Client: The target is a GNAT family N-acetyltransferase from Glutamicibacter: MSEIKPVFLPERQRFALDDEGKIIGAAHFRDFDGAAGTERIFFHTTVDEEYGGQGLAGIMVKFALENTIASGAKIVPVCPYVKSYVAKHTEYDQHLVQPTKAHLEILPRG

The starting antibody Fv, numbered sequentially along each chain, is: VH: QVQLQQPGSELVRPGASVKLSCKASGYTFRQGAIHWVKQRPGQGLEWIGNIFPANDRTNYNEKFKRKATLTVDTSSNTAYMELSSLTSEDSAVYFCTVDLLAYWGQGTSVTVSS VL: DVVMTQTPLSLPVSLGDQASISCRSSQSLVDDYGDGLLHWYLQKPGQSPKLLIYKVSDRASGVPDRFSGSGSGTDFTLKISRVEAEDLGVYFCSQDLNLRYTFGGGTKLEIK

In silico complex, binder last:
């Protein structure tokens, strides 16, 4: 457990969980250029089934949202996990942007 | 514009250690990993490892796990690789590189004199 | 670890010829979005490697369209449609599955 850490993979447009070099989960994003700056759309969150039930998705999403805020970007919660997470963690409220049709149009299918 | 500055050469004695630097500019240093790559004269490329500056997470090629130690100093936007217990096998050019290995330093030529 | 096998080791050509370099991986390089994590580099003498192609077929900025990449799964090819003098050097493929890079052994492109 203490050896699993979140990492940022900007070249793959995601945050990931690193288990000694093996990727075992990801929070996927796409960046949208809004009028007031970058809006980061979190649209898909996964943790490999055999690692489930350990709070790892929360560790990864916390890291992802903190990184996003530090970069000056806003959070657009689309995937169910991130939507639920920010609803429970109101310290992010001032950084949220509601999803729009324009946001959804740039997401990959699948 | 992304730039990675490395010293040109280091001459070191067998058995000693050397700490190589890689100063980054032109991008946000805490984004993504910094990678280190070894190249012996006239030979191919060997990935040594990487470090993620945001939380100091490191990954090493098993071959280098007892040879190299990767660190960062986020206050100076500088990555470091320390090579220990140097032998002639460690004489090589060492590159730092970022962003899908798209941006490379000029490399530091390490010579271990017998 | 993912082993990358590159052929040929040396490829002598005449200027204007087509050149083709093969790279094979010991396992599939396809990620969860269907992208192949296979990249190509050129290293000219005395220089750092330079990214040519990433994710199998995408040309890096400033790379001429005479360079093309193709392949899927475990078999990949870099093609140069008309070799020019500035294309000479050593070509490497690489992969970055599981946060680790491994490289092919290199192919030296040289003029006859």

Consultant: None of these binders has been made or tested, so every structure and binding effect here is a prediction.

Client: The first variant pairs two light chain (LC) swaps, Y33L and R100P. In CDR-L1, Y33 hydrogen-bonds to target H28 and rests against H28 and F43; in CDR-L3, R100 grazes target E20 and G21. What happens?

Consultant: Predicted affinity falls sharply, and no reliable binding arrangement emerges. Leucine removes an aromatic ring and proline constrains the loop backbone, so either could be responsible. The starting design remains the template for further swaps.

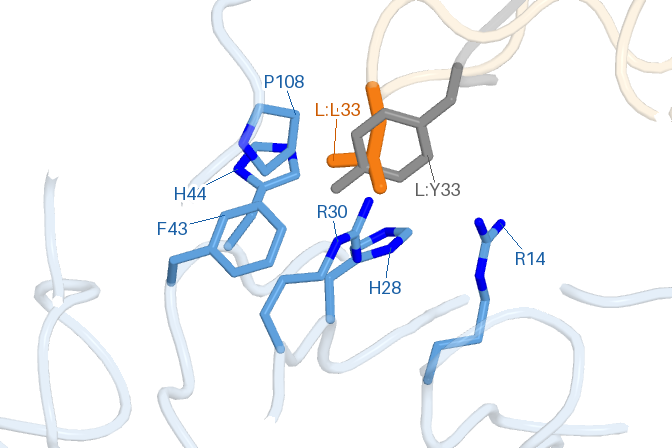
LC Y33L near target H28 and F43, with the old side chain gray, the new one orange and target residues blue. Here and below, any dashes link polar atoms that lie close in one sampled model; the text follows the consensus of the predictions, so the two can differ.

Client: What about LC N98D? This CDR-L3 asparagine lies against target K22.

Consultant: Predicted binding is stronger, and this variant becomes the template. D98 keeps the K22 contact and adds a hydrogen bond to the backbone of target I23. Aspartate preserves the shape, and its negative charge probably suits the neighboring lysine.

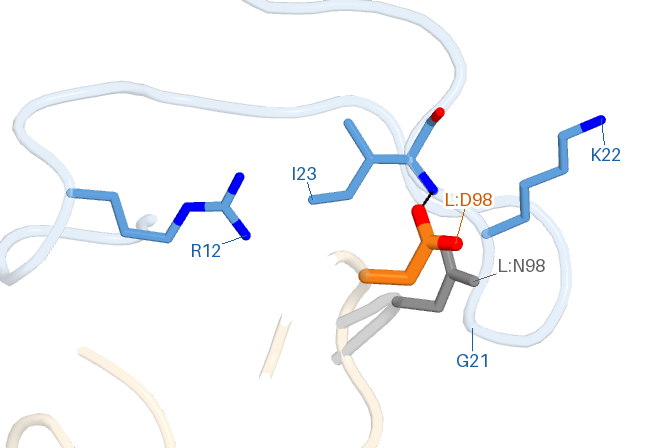
LC N98D beside target K22 and I23.

Client: On the heavy chain (HC), G32 in CDR-H1 only brushes target F8 and P10. How does G32N fare?

Consultant: It is predicted to be very damaging, leaving the docking uncertain. There may be little room for a side chain here, or the loop may need glycine's flexibility.

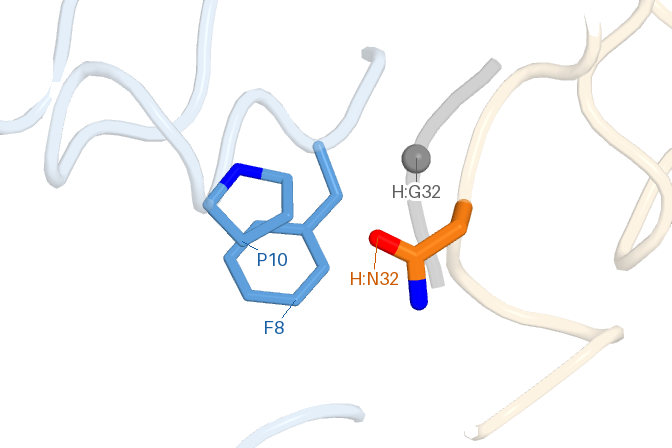
HC G32N laid onto the template's pose, near target F8 and P10.

Client: Suppose HC Q31D is combined with LC R100P. Q31 leans on target F8, and R100 now hydrogen-bonds to the backbone of target E20.

Consultant: The predicted effect is strongly negative, with no dependable pose. Aspartate puts a charge beside a hydrophobic ring, and proline cannot donate a hydrogen bond. Both variants containing R100P fare badly, but neither isolates it.

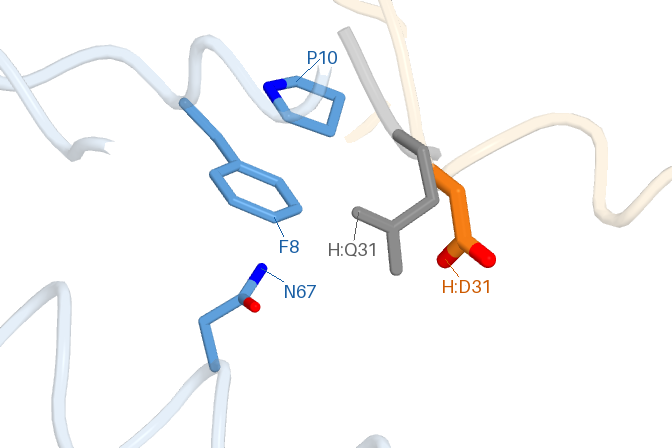
HC Q31D laid onto the template's pose, near target F8, P10 and N67.

Client: HC F52, in CDR-H2, covers V7 and L9 on a target strand. What does F52L do?

Consultant: Predicted affinity drops steeply, and the binder finds no clear placement. Leucine is still hydrophobic, which suggests that this patch needs the size or flat face of the ring.

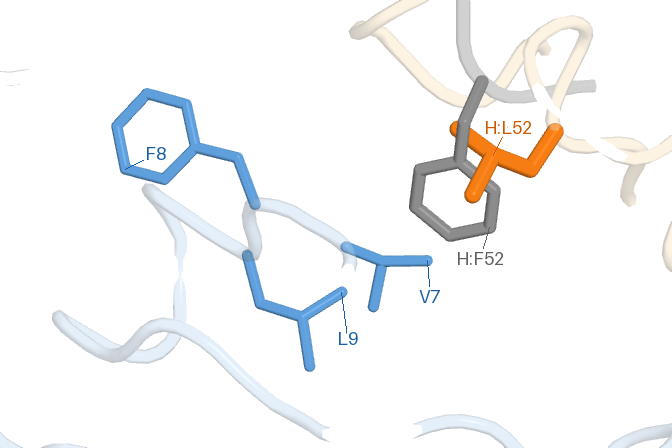
HC F52L by target V7, F8 and L9.

Client: And HC R57H? This CDR-H2 arginine forms a salt bridge with target D18, hydrogen-bonds to the backbones of E3 and D18, and lies along K5, V7 and D18.

Consultant: That is computed to be highly unfavorable. Histidine still touches target K5 and hydrogen-bonds to D18, but the salt bridge, backbone bonds and V7 contact disappear. Shorter and mostly neutral, it probably cannot span the same site.

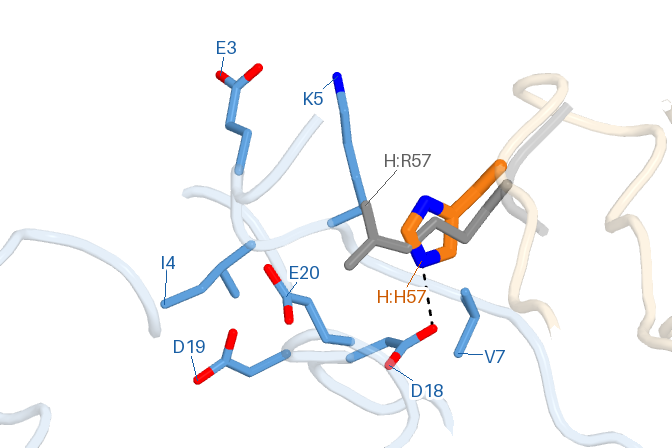
HC R57H among target E3, K5, V7 and D18.

Client: How about HC F52D, replacing the ring over target V7 and L9 with an acid?

Consultant: Predicted binding is far weaker, and the pose is unresolved. Beyond losing the ring, the swap would press a charge against nonpolar side chains, which is usually costly.

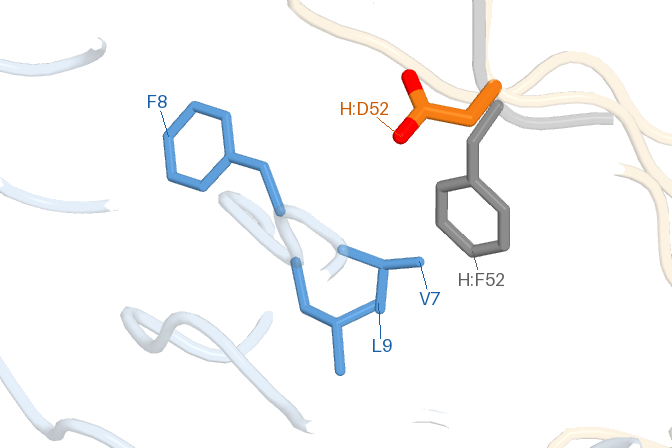
HC F52D laid onto the template's pose, beside target V7 and L9.

Client: LC D98 touches target K22 and bonds to the I23 backbone. What comes of D98Y?

Consultant: Predicted affinity falls a long way. Tyrosine merely skims target G21, and neighboring LC L99 loses its backbone hydrogen bond to that glycine. The bulky ring seems to unsettle a loop that fits closely with a small polar residue.

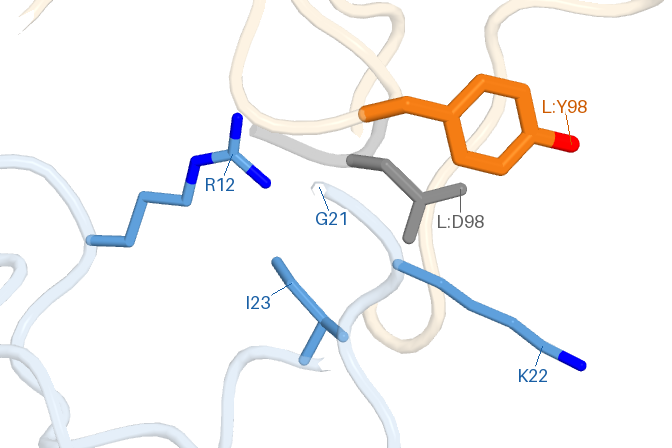
LC D98Y near target G21, K22 and I23.

Client: What if LC D98Y comes with LC Y33W? D98 has those same contacts, while Y33 in this template meets target R14, H28, F43 and H44 and hydrogen-bonds to H28.

Consultant: The predicted effect is negative, though milder than for D98Y alone. W33 loses the hydrogen bond but keeps those neighbors and reaches target P108, while Y98 hardly meets G21 and K22. Some HC contacts go too, including Q31 with target F8 and N59 with G21. The broader ring may partly offset D98Y, but Y33W is never tried alone.

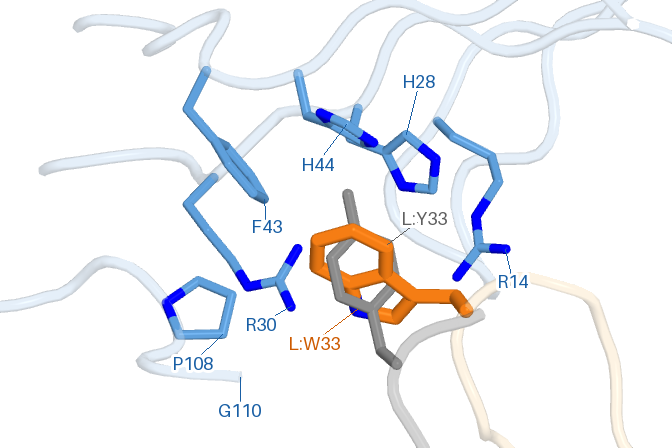
LC Y33W among target R14, H28, F43, H44 and P108.

Client: HC N59, in CDR-H2, hydrogen-bonds to target D18 and the G21 backbone. What is the outcome of N59K?

Consultant: It is computed to be very unfavorable, and no convincing complex forms. Lysine might seem a natural partner for D18, but the short amide probably supplies a hydrogen-bond geometry that a long, flexible amine cannot.

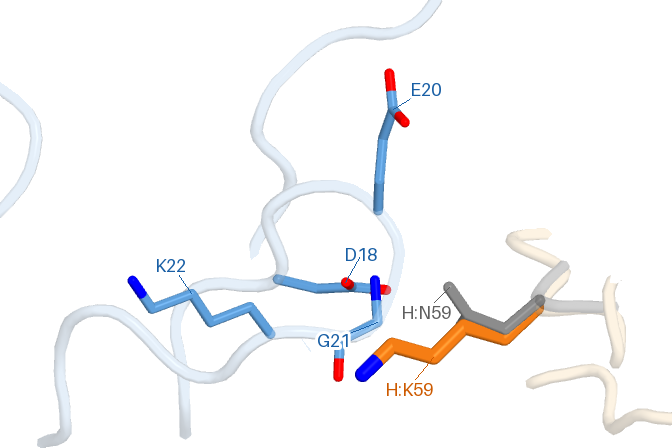
HC N59K laid onto the template's pose, near target D18 and G21.

Client: Take HC G32R with HC N59T. The glycine sits lightly by target F8 and P10, and the asparagine links D18 and G21.

Consultant: Together they are predicted to be severely damaging, with no trustworthy pose. Arginine may crowd the glycine's site, and threonine may fall short of the amide's partners. Their shares cannot be separated.

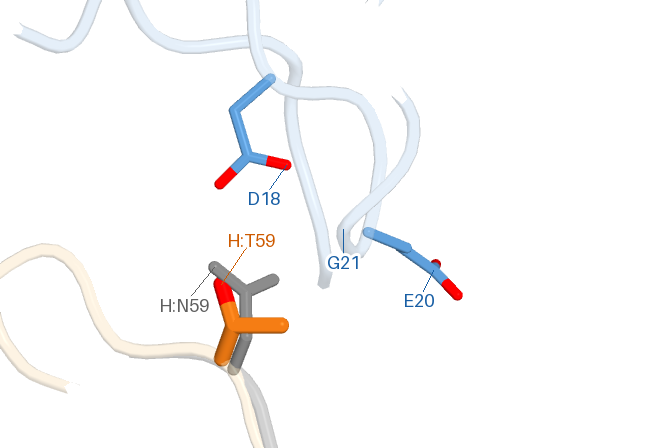
HC N59T laid onto the template's pose, near target D18, E20 and G21.

Client: What does HC F52V give, with a small branched residue in place of the ring on target V7 and L9?

Consultant: Much weaker predicted binding. The binder shifts, so V52 meets target P10 and HC A33 and H35 engage target E11. Meanwhile HC N55 loses its bond to the target P6 backbone, and HC R57 lets go of E3 and K5. The ring apparently helps position the whole of CDR-H2.

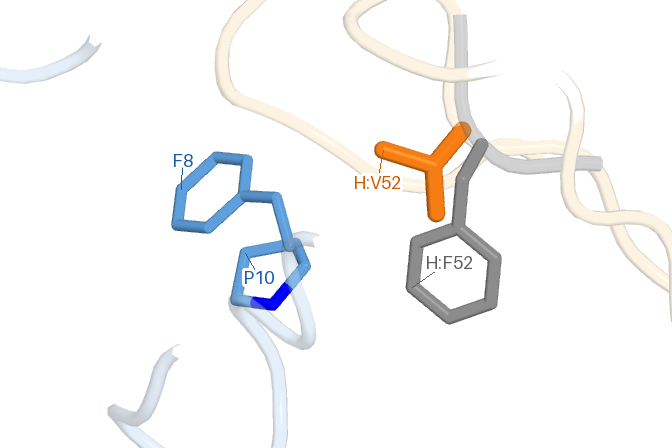
HC F52V near target F8 and P10, with the template binder laid onto the new pose.

Client: And HC R30T with HC G32S? R30 has no lasting contact with the target, and G32 just grazes target F8 and P10.

Consultant: Predicted affinity falls. Neither new residue makes a steady contact, so the interface offers little explanation. Every variant replacing G32 loses ground, which fits a role in loop shape, though R30T could contribute here.

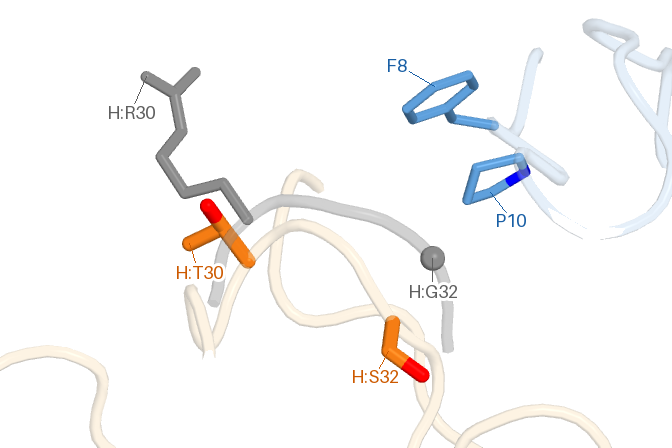
HC G32S and R30T, with target F8 and P10.

Client: Consider HC A54L with LC Y33F. A54, in CDR-H2, scarcely reaches target F63. Y33 contacts target R14, H28, F43 and H44, with a hydrogen bond to H28.

Consultant: Predicted affinity rises greatly, making this the new template. L54 nestles against target F8 and the helix residues F63 and N67, plausibly filling space that alanine leaves empty. F33 sits against target H28, F43 and P108 without the hydrogen bond. Elsewhere, LC D31 gains a salt bridge to target R12 and LC R100 settles against G21, while HC R57 packs less closely on D18. The gain belongs to the pair, since neither swap is made alone.

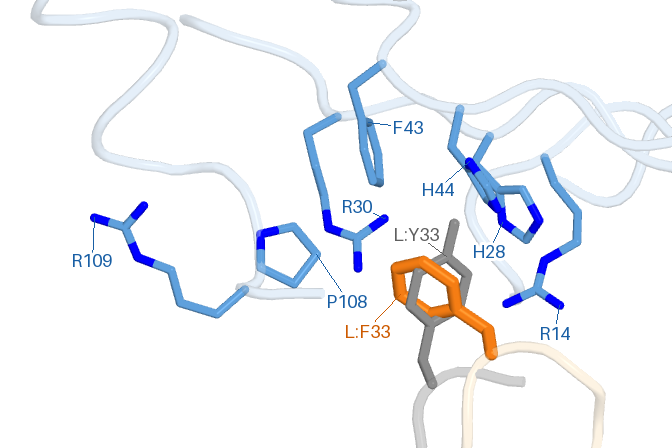
LC Y33F beside target H28, F43 and P108.

Client: With HC L54 now touching target F8, F63 and N67, how does L54Y do?

Consultant: The predicted effect is negative. Tyrosine keeps only F63, and the salt bridge from LC D31 to target R12 is lost. A branched aliphatic side chain seems to fit between strand and helix better than a long, rigid ring.

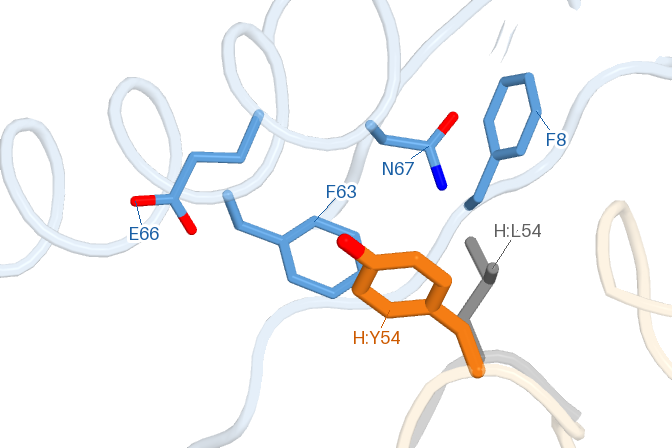
HC L54Y near target F8, F63 and N67.

Client: What about HC F52E on this template, where the phenylalanine still covers target V7 and L9?

Consultant: It is predicted to be highly damaging, and the placement becomes uncertain. Glutamate reaches farther than aspartate, but it likewise offers a charge where a broad nonpolar face appears necessary.

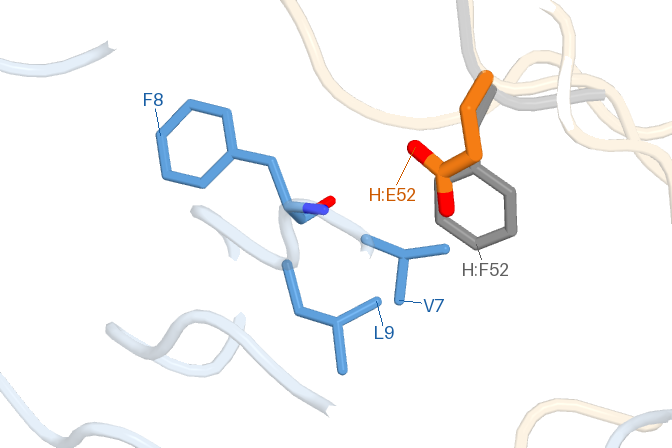
HC F52E laid onto the template's pose, by target V7 and L9.

Client: And HC R57N? The arginine has its salt bridge to target D18, its bonds to the E3 and D18 backbones, and its contacts with K5 and V7.

Consultant: Predicted binding is weaker. Asparagine stays against target K5 and V7 and hydrogen-bonds to D18, but gives up the salt bridge and backbone bonds. As with histidine, the likely shortfall is reach and charge.

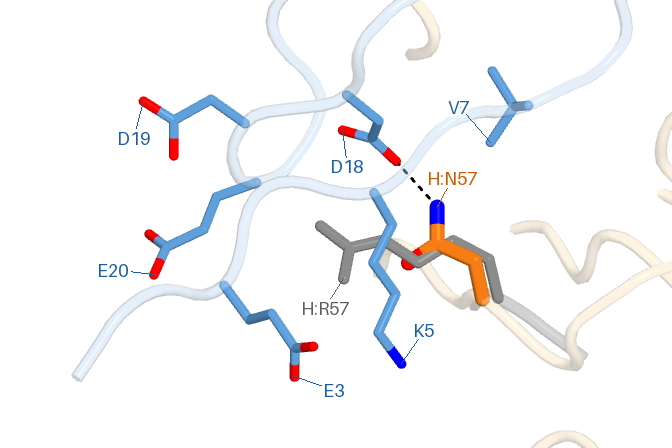
HC R57N among target E3, K5, V7 and D18.

Client: Which design comes out best overall?

Consultant: The template carrying LC N98D, LC Y33F and HC A54L, which has a confidently modeled interface and far stronger predicted binding than the start: VH: QVQLQQPGSELVRPGASVKLSCKASGYTFRQGAIHWVKQRPGQGLEWIGNIFPLNDRTNYNEKFKRKATLTVDTSSNTAYMELSSLTSEDSAVYFCTVDLLAYWGQGTSVTVSS VL: DVVMTQTPLSLPVSLGDQASISCRSSQSLVDDFGDGLLHWYLQKPGQSPKLLIYKVSDRASGVPDRFSGSGSGTDFTLKISRVEAEDLGVYFCSQDLDLRYTFGGGTKLEIK

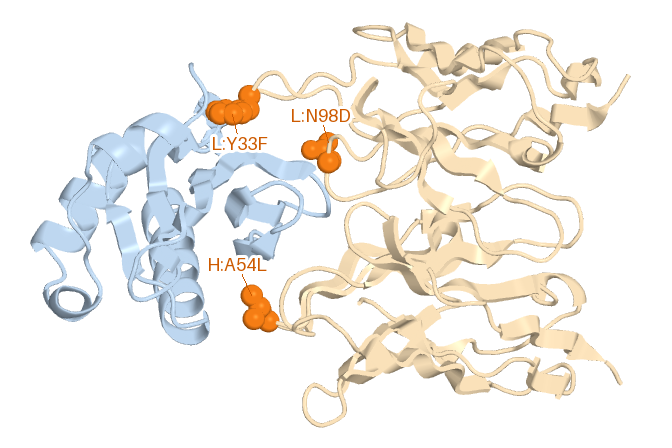
The final complex, with the target pale blue, the binder pale orange and side chains that differ from the start as orange spheres.

Client: So what does this target want from a binder?

Consultant: The predictions favor a CDR-H2 that combines hydrophobic cover with well-placed polar groups. That means phenylalanine at HC 52 over target V7 and L9, and leucine at HC 54 against F8, F63 and N67. Long, positive HC R57 and short, neutral HC N59 hold target D18 and nearby backbone, while HC N55 bonds to the P6 backbone.

On the LC, they favor aspartate at 98 beside target K22 and I23, and an aromatic ring at 33 against H28 and F43, where the hydroxyl appears dispensable. Though never varied, LC L99 also covers target V7, L9 and I23, and LC D31 and D35 pair with the target's R12 and R14 patch.

They argue against aliphatic or acidic residues at HC 52, shorter ones at HC 57, lysine at HC 59, and tyrosine at HC 54 or LC 98. HC 32 is best left as glycine, and proline at LC 100 is suspect, although it only appears alongside other swaps.